Researcher: The target is a Rieske domain-containing protein from a Marinimicrobia bacterium: MTNWTKLTDCRNLPVQQGRVVVVNEKPIAVFNIDGEFTAMDNRCPHRGGSLGDGEIEGEIVTCPWHGWQFNCRTGRAVENSSITVPTFPVDVRPDGLFVRID
The starting binder is an antibody Fv: VH: QVQLLESGGKLVKPGGSLRLSCAASGFTFRESNMIWIRQAPGKGLEWISYISYNSINIIYADSLMGRFTISRDNAKNSLYLQMNSLRTEDTAVYYCARTNSGGYYGSEDDNYIVHWGQGTLVTVSS VL: DIVMTQSPLSLPVTPGEPASISCRSSQSLVRARGNNVLEWYLQKPGQSPQLLIYLGSNRYSGVPDRFSGSGSGTDFTLKISRVEAEDAGVYYCMQVAELPETFGGGTKVEIK

The predicted pose of the binder on its target:
């Protein structure tokens, strides 16, 4: 019924950092924003840059290729709010982080 | 072998409408962002529209003034451009192009426009 | 929109001689990690454009090393160290900093 998948090795993700994880063949960017974990599609909608490898300031990630910026919580582009990246729920459990990408 | 084949270009009268198609093969179309670029005869290249792989992000050049609609059908590996209220200045060769490789982080295909179609000529004349 | 200005408009070149094409943007193209987000394309007669240079200075796979891109900020140059007959065509710069991505007006390189 509910398709939650455990995220491998994300418990030690430091605050204000991101990581790329693959869930069912889909690359997902996972962020630790001030102790809260968020997840979104790893592909920058511009040209496919890896958002999980981007630099973070506050809750904003900067794509490393062409510098587009997105809110890690909402997936909205900073300079054009009509542009979005799909986001996914994250569940923090005693045994790890879980994501639902359906 | 990547291939992009535009079709539908023809002579139309000002005020008319036309739908262009772009058939894609040789890559994972459903994971690629796509764009339309046009080139008026004897003139330079003009970016005109973009659609993301999942169709949730769509951008148009302001010069189109809301007259064109980009769309895609991932089941048919096809990209479309619906052009309405055509004007003589819309006369151009229209290219579809792939803006990224799509797919997985760190793909060998680049984040550049490396695959272009052959173009289809739209002529708007009374 | 970011305006891209190319010069010269036409460049006749003798085979074996160097060629230099200038591109200037109305805004800085420096973005994340110091990248200059500018591309160079060649459109040979009767063909679709093909990528030569990305991020201002990087040659795309298979592009001969006689092509080089340089510059930063708002001023960029494409150089061909020894022009060959197959290099004839129209060269375009394009900014990829923001949508709409915009092209320069083109530089026609002709082989004399």
């Amino acid at each position: 019924m509910t398709n939650w998948t455990k995220l491998t090795d994300c418990r030690n993700l430091p605050v204000q950092q991101g990581r790329v994880v693959v869930v069912n063949e889909k690359p997902i960017a996972v962020f630790n924003i001030d102790g809260e974990f968020t997840a979104m599609d790893n592909r920058c909608p511009h040209r496919g840059g890896s958002l999980g490898d981007g630099e973070i300031e506050g809750e904003i990630v900067t794509c490393p290729w062409h510098g587009w910026q997105f809110n890690c919580r909402t997936g909205r582009a900073v300079e054009n709010s009509s542009i979005t990246v799909p986001t996914f729920p994250v569940d923090v459990r005693p045994d790890g982080l879980f994501v639902r990408i359906d | 072998q990547v291939q992009l084949l535009e079709s539908g270009g023809k002579l139309v009268k000002p005020g008319g409408s036309l739908r262009l198609s772009c058939a894609a093969s040789g890559f994972t179309f459903r994971e690629s962002n796509m764009i339309w670029i046009r080139q008026a005869p004897g003139k330079g290249l003009e970016w005109i529209s973009y659609i993301s792989y999942n169709s949730i992000n769509i951008i148009y050049a302001d010069s189109l003034m809301g007259r064109f609609t980009i769309s895609r059908d991932n089941a048919k590996n096809s990209l479309y451009l619906q052009m309405n209220s055509l004007r003589t200045e819309d006369t151009a060769v229209y290219y579809c192009a792939r803006t990224n490789s799509g797919g997985y982080y760190g793909s060998e295909d680049d984040n550049y426009i490396v695959h272009w179609g052959q173009g289809t000529l739209v002529t708007v004349s009374s | 929109d970011i305006v891209m200005t190319q010069s010269p408009l036409s460049l006749p070149v003798t085979p074996g001689e160097p060629a230099s094409i200038s591109c200037r943007s109305s805004q800085s193209l420096v973005r994340a990690r110091g990248n200059n987000v500018l591309e160079w394309y060649l459109q040979k007669p009767g063909q679709s454009p093909q990528l030569l240079i990305y991020l201002g200075s990087n040659r795309y796979s298979g592009v001969p090393d006689r092509f080089s891109g340089s510059g930063s900020g708002t001023d960029f140059t494409l150089k061909i160290s020894r022009v060959e007959a197959e290099d004839a065509g129209v060269y375009y710069c394009m900014q990829v900093a923001e949508l709409p991505e915009t092209f320069g007006g083109g530089t026609k390189v002709e082989i004399k």
How does it sit?

Modeller: All structures and binding changes here are computational predictions, not observations. Numbering runs sequentially along each chain. The Fv gathers around the target loops carrying P45, H46, R47, W65 and H66. VL E39 and E101 form salt bridges with R47, VH N33 and Y50 hydrogen-bond to nearby target backbone, and CDR-H3 reaches toward target P27 and D53.

Researcher: Could VL L99F cost it some grip?

Modeller: No, the predicted grip stays about the same. This CDR-L3 leucine rests against target W68, and phenylalanine also reaches H46 and I83. The larger ring apparently fits without adding much, so the starting design remains the current lead.

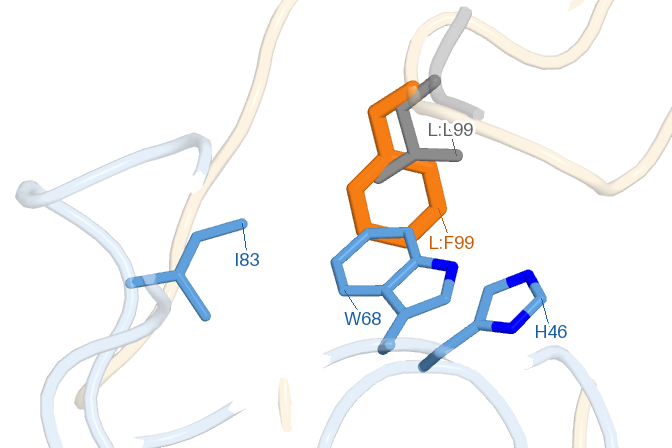
VL L99F beside target H46, W68 and I83, with the old side chain gray, the new one orange and the target blue. Dashes in these pictures mark polar contacts in a single prediction; the text counts only contacts that most of the models share.

Researcher: How would you categorise VH N57S with VH N111W?

Modeller: Affinity-reducing, by prediction. Serine in CDR-H2 keeps the contact with target I83 and the hydrogen bond to T84's backbone. Tryptophan in CDR-H3 likewise keeps the backbone bond to R47 and the contact with W65. The contacts don't explain the decline.

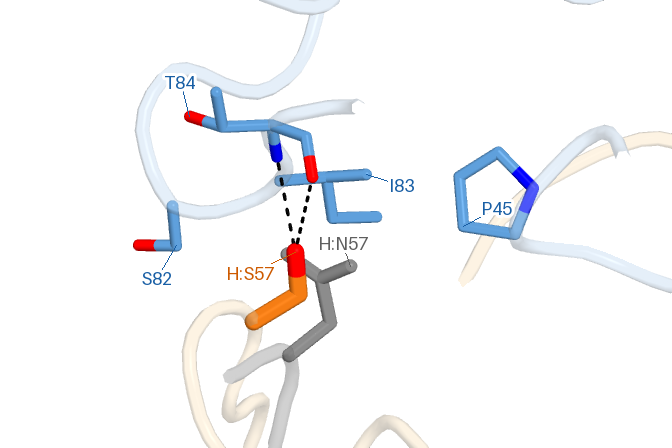
VH N57S near target P45, S82, I83 and T84.

Researcher: Is VH G103K with VH Y104H likely to hurt?

Modeller: Yes, the predicted interaction suffers badly, and the complex can't be placed reliably. In CDR-H3, G103 skims target P27 and Y104 lies against it. Losing glycine's flexibility or tyrosine's broad ring might matter, but the effects can't be separated.

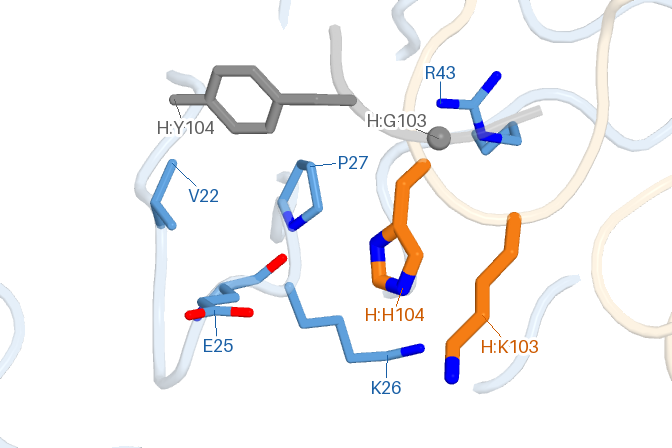
VH G103K and Y104H near target V22, K26, P27 and R43.

Researcher: Where does VH G103P with VL L55H stand against the current lead?

Modeller: Behind it in predicted binding. G103's faint contact with target P27 goes, as do those of L55, in CDR-L2, with W65 and H66. VL N35 also loses its bond to W65's backbone. A stiffer loop or a more polar neighbour for W65 could be responsible.

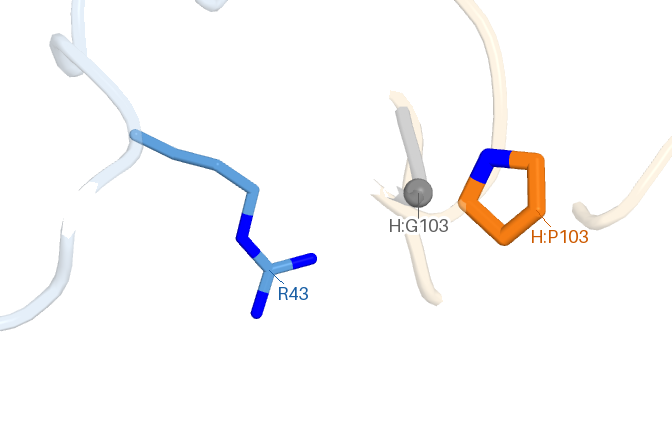
VH G103P near target R43.

Researcher: Does VL E39W with VL E101Q make a weaker binder?

Modeller: Yes, a far weaker one in the model, with no dependable placement. These glutamates, in CDR-L1 and CDR-L3, pair with target R47, and E101 also hydrogen-bonds to H46. Neither replacement is charged, so R47 probably loses its compensation, though tryptophan's bulk may contribute.

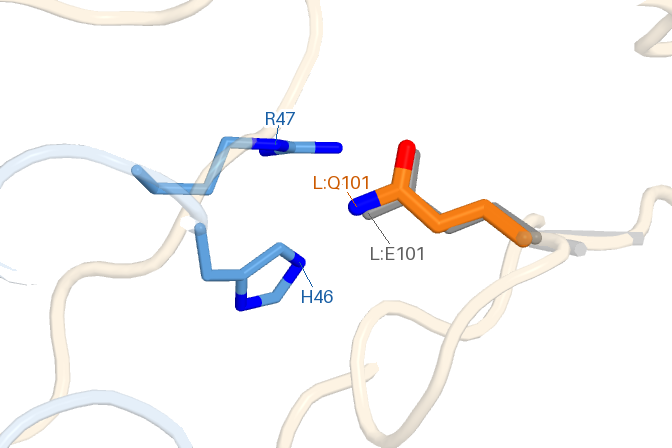
VL E101Q, laid onto the earlier pose, beside target H46 and R47.

Researcher: I need something at least as good as the current lead. Does VH N33Y with VH I113L clear that bar?

Modeller: Yes, it roughly matches it in prediction, without replacing it. In CDR-H1, tyrosine trades asparagine's bonds to the backbone of target P45 and H46 for packing against P45. In CDR-H3, leucine only grazes R47, which isoleucine pressed against. The effects could be small or could cancel.

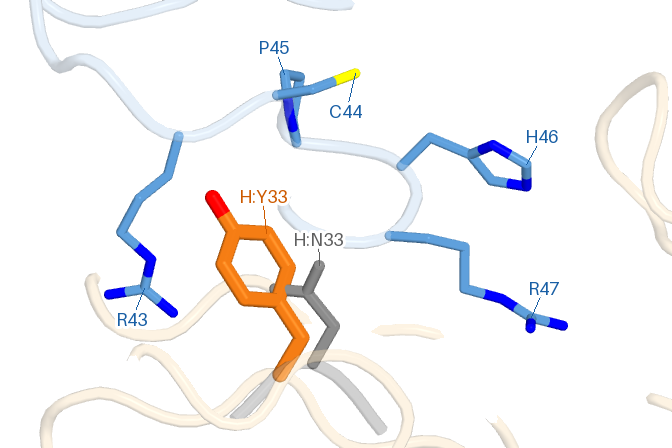
VH N33Y beside target C44, P45, H46 and R47.

Researcher: Could VH N111L with VL E39Y loosen the grip?

Modeller: Yes, the predicted grip loosens greatly, leaving the binding arrangement uncertain. N111 contacts target R47 and W65, while E39 offers R47 a negative charge that tyrosine lacks. Both variants replacing E39 fare very poorly, which implicates that salt bridge, although neither isolates it.

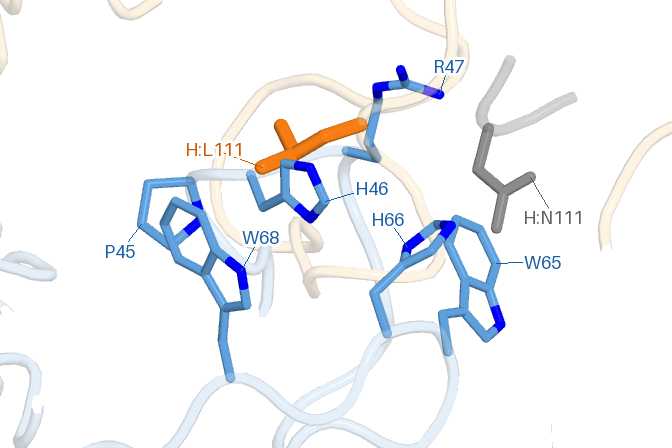
VH N111L, laid onto the earlier pose, near target H46, R47, W65 and H66.

Researcher: What category fits VH G103R with VL V96L?

Modeller: Affinity-reducing, in the model. Arginine brushes target R43 instead of P27, bringing like charges together. Leucine in CDR-L3 keeps valine's contacts with R47 and H66 and adds H46. Every variant replacing G103 has lost ground, so this loop may need glycine's flexibility, but each carries another substitution.

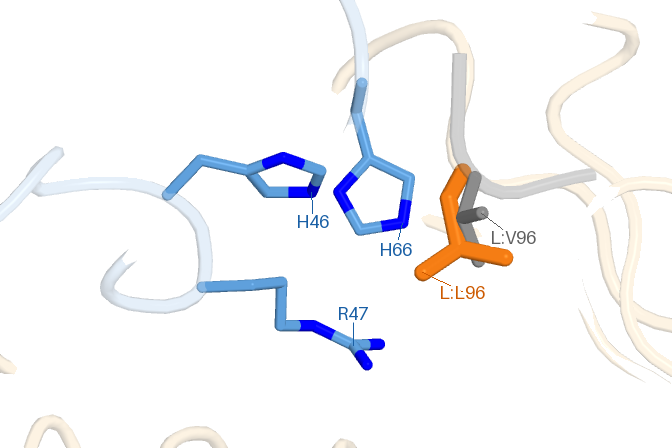
VL V96L beside target H46, R47 and H66.

Researcher: Is VH I113N likely to hurt?

Modeller: No, it is predicted to help, and it becomes the current lead. Isoleucine lies against target R47, whereas asparagine has no lasting target contact. Meanwhile VH S101 gains hydrogen bonds to R47's backbone and VH Y104 reaches V20, though VL V96 leaves H66. Removing the branched hydrophobic group plausibly lets CDR-H3 settle differently.

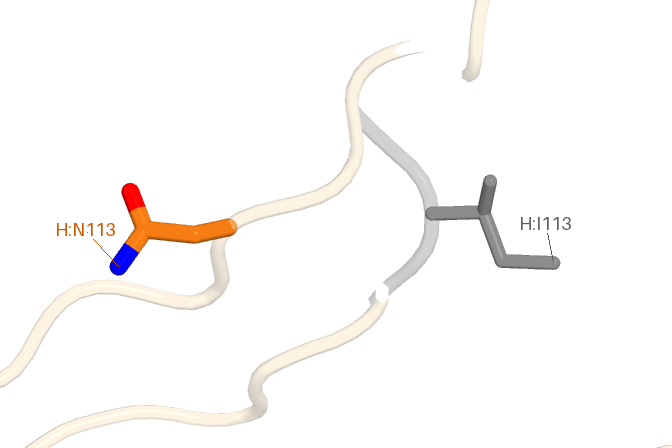
VH I113N, with the old binder laid onto the new pose and no target residue close enough to draw.

Researcher: Where does VH N33Y with VH S52T stand?

Modeller: Ahead in predicted binding, so both carry forward. Tyrosine replaces asparagine's bonds to target P45 and H46 with one to C44's backbone, and lies along P45 through G48. In CDR-H2, threonine's extra methyl may be what firms up serine's glancing contact with P45. N33Y gave no net gain earlier, so the difference could come from T52, from N113 or from the combination.

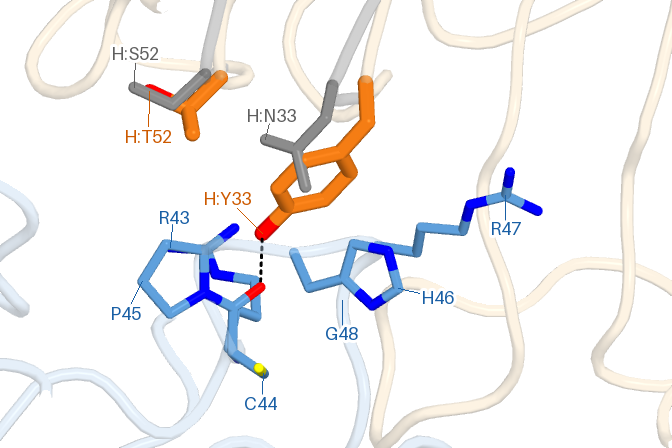
VH N33Y and S52T beside target R43 through G48.

Researcher: Does VH Y33Q with VH N111G make a weaker binder?

Modeller: No, a stronger one by prediction, and this becomes the current lead. Glutamine gives up some of the ring's packing but still touches target P45 and R47, and bonds to the backbone of both C44 and P45. Its long, flexible amide seems suited to that exposed backbone. N111 has by now drifted from the target, and glycine just skims W65. Neither substitution can take sole credit.

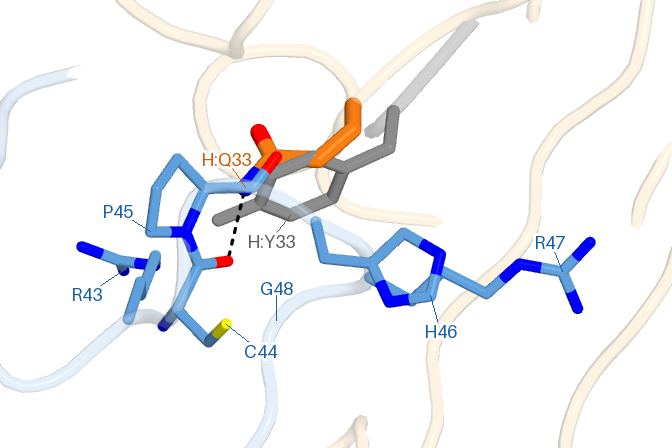
VH Y33Q beside target C44, P45, H46 and R47.

Researcher: Does VH N113I clear the bar set by the current lead?

Modeller: No, its predicted binding falls far short. Unlike asparagine, isoleucine presses against target R47 again. New backbone hydrogen bonds appear, but VH E31 loses a salt bridge with R43, and VH Q33 and Y50 stop packing against P45. Asparagine now beats isoleucine in different backgrounds, suggesting that this direct contact disturbs the wider fit.

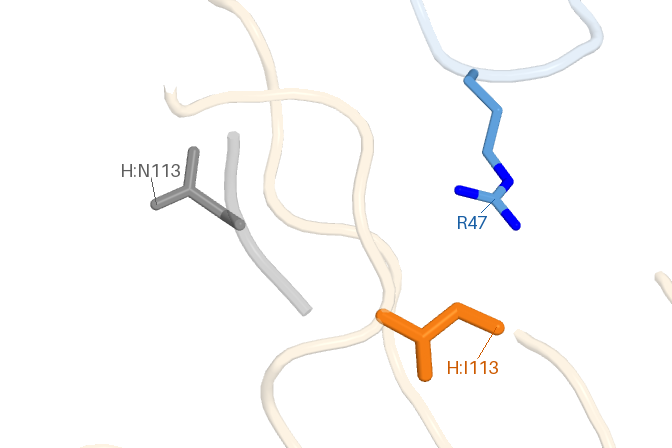
VH N113I near target R47, with the old binder laid onto the new pose.

Researcher: Could VH D109G with VL E98D cost some grip?

Modeller: Yes, the predicted grip loosens. Position 109 in CDR-H3 stays clear of the target either way, and the shorter aspartate in CDR-L3 escapes the like charge of target E79. However, VH G102 loses its backbone bond to S50 and VH Y104 leaves V22. A shift in CDR-H3 may outweigh the eased repulsion.

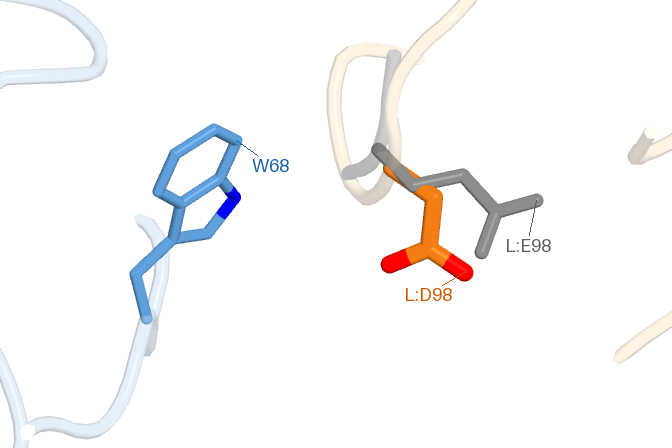
VL E98D near target W68.

Researcher: How would you categorise VH G102L with VL N35D?

Modeller: Strongly affinity-reducing, by prediction. In CDR-H3, leucine meets target W65, but glycine's backbone bond to S50 disappears. In CDR-L1, aspartate loses asparagine's bond to W65's backbone and only grazes P64. Leucine may prevent a close approach, and aspartate's side chain cannot donate a hydrogen bond as an amide can. Either could matter.

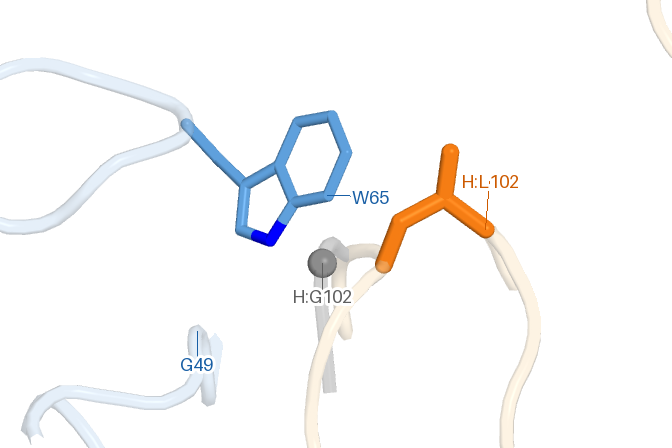
VH G102L near target G49 and W65.

Researcher: Is VL N58K likely to hurt?

Modeller: No, the predicted interaction stays about the same. Neither asparagine nor lysine at this CDR-L2 position holds a contact with the target, so the added charge presumably has little to act on. The current lead stays.

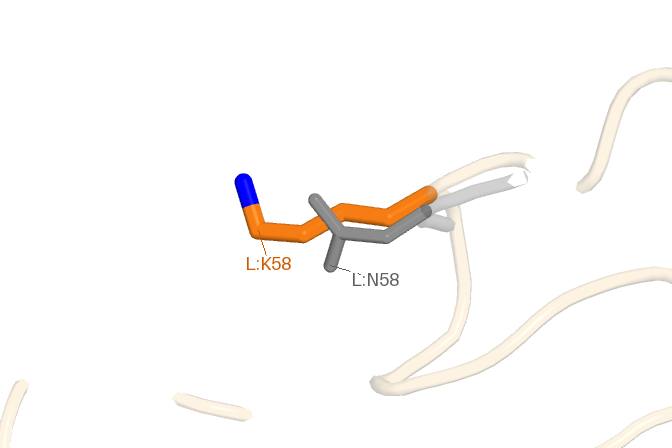
VL N58K, with no target residue close enough to draw.

Researcher: Which design is best overall?

Modeller: The one from step 11, with VH N33Q, S52T, N111G and I113N and an unchanged VL. It is predicted to bind far better than the start, with a confidently modelled interface.
Its sequences are: VH: QVQLLESGGKLVKPGGSLRLSCAASGFTFRESQMIWIRQAPGKGLEWISYITYNSINIIYADSLMGRFTISRDNAKNSLYLQMNSLRTEDTAVYYCARTNSGGYYGSEDDGYNVHWGQGTLVTVSS VL: DIVMTQSPLSLPVTPGEPASISCRSSQSLVRARGNNVLEWYLQKPGQSPQLLIYLGSNRYSGVPDRFSGSGSGTDFTLKISRVEAEDAGVYYCMQVAELPETFGGGTKVEIK

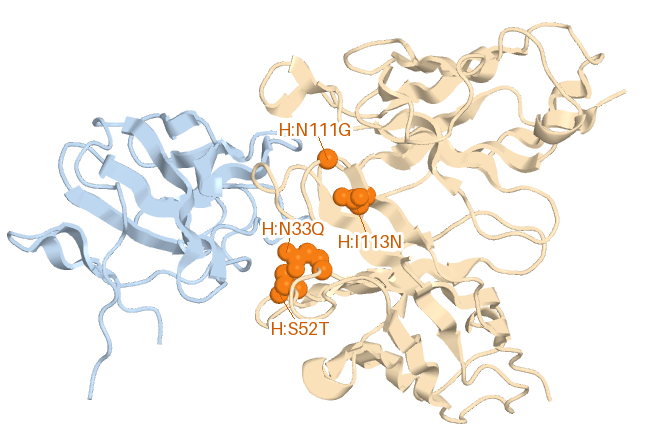
The final complex, with the target pale blue, the binder pale orange and side chains that differ from the start as orange spheres.

Researcher: What does this target want from a binder?

Modeller: The predictions favor acidic partners for target R47 at VL 39 and 101, and bonds to exposed target backbone. VH Q33 and Y50 bond around C44 and P45, with T52 packed alongside. VH S101 and G102 pair with the backbone of R47, G49 and S50, and VL N35 donates to that of W65. Aromatic rings serve the flanks, with VH Y104 over target V20, V22 and P27, and VH Y112 against W65 and H66.

The clearest preference is for polar asparagine over isoleucine at VH 113. More tentatively, since the substitutions came in pairs, the predictions favor glycine at VH 102, 103 and 111, and disfavor removing R47's acidic partners or making VL 35 acidic. Extra contacts alone are a poor guide, as the larger side chains at VL 96 and 99 bring them in variants with no predicted gain.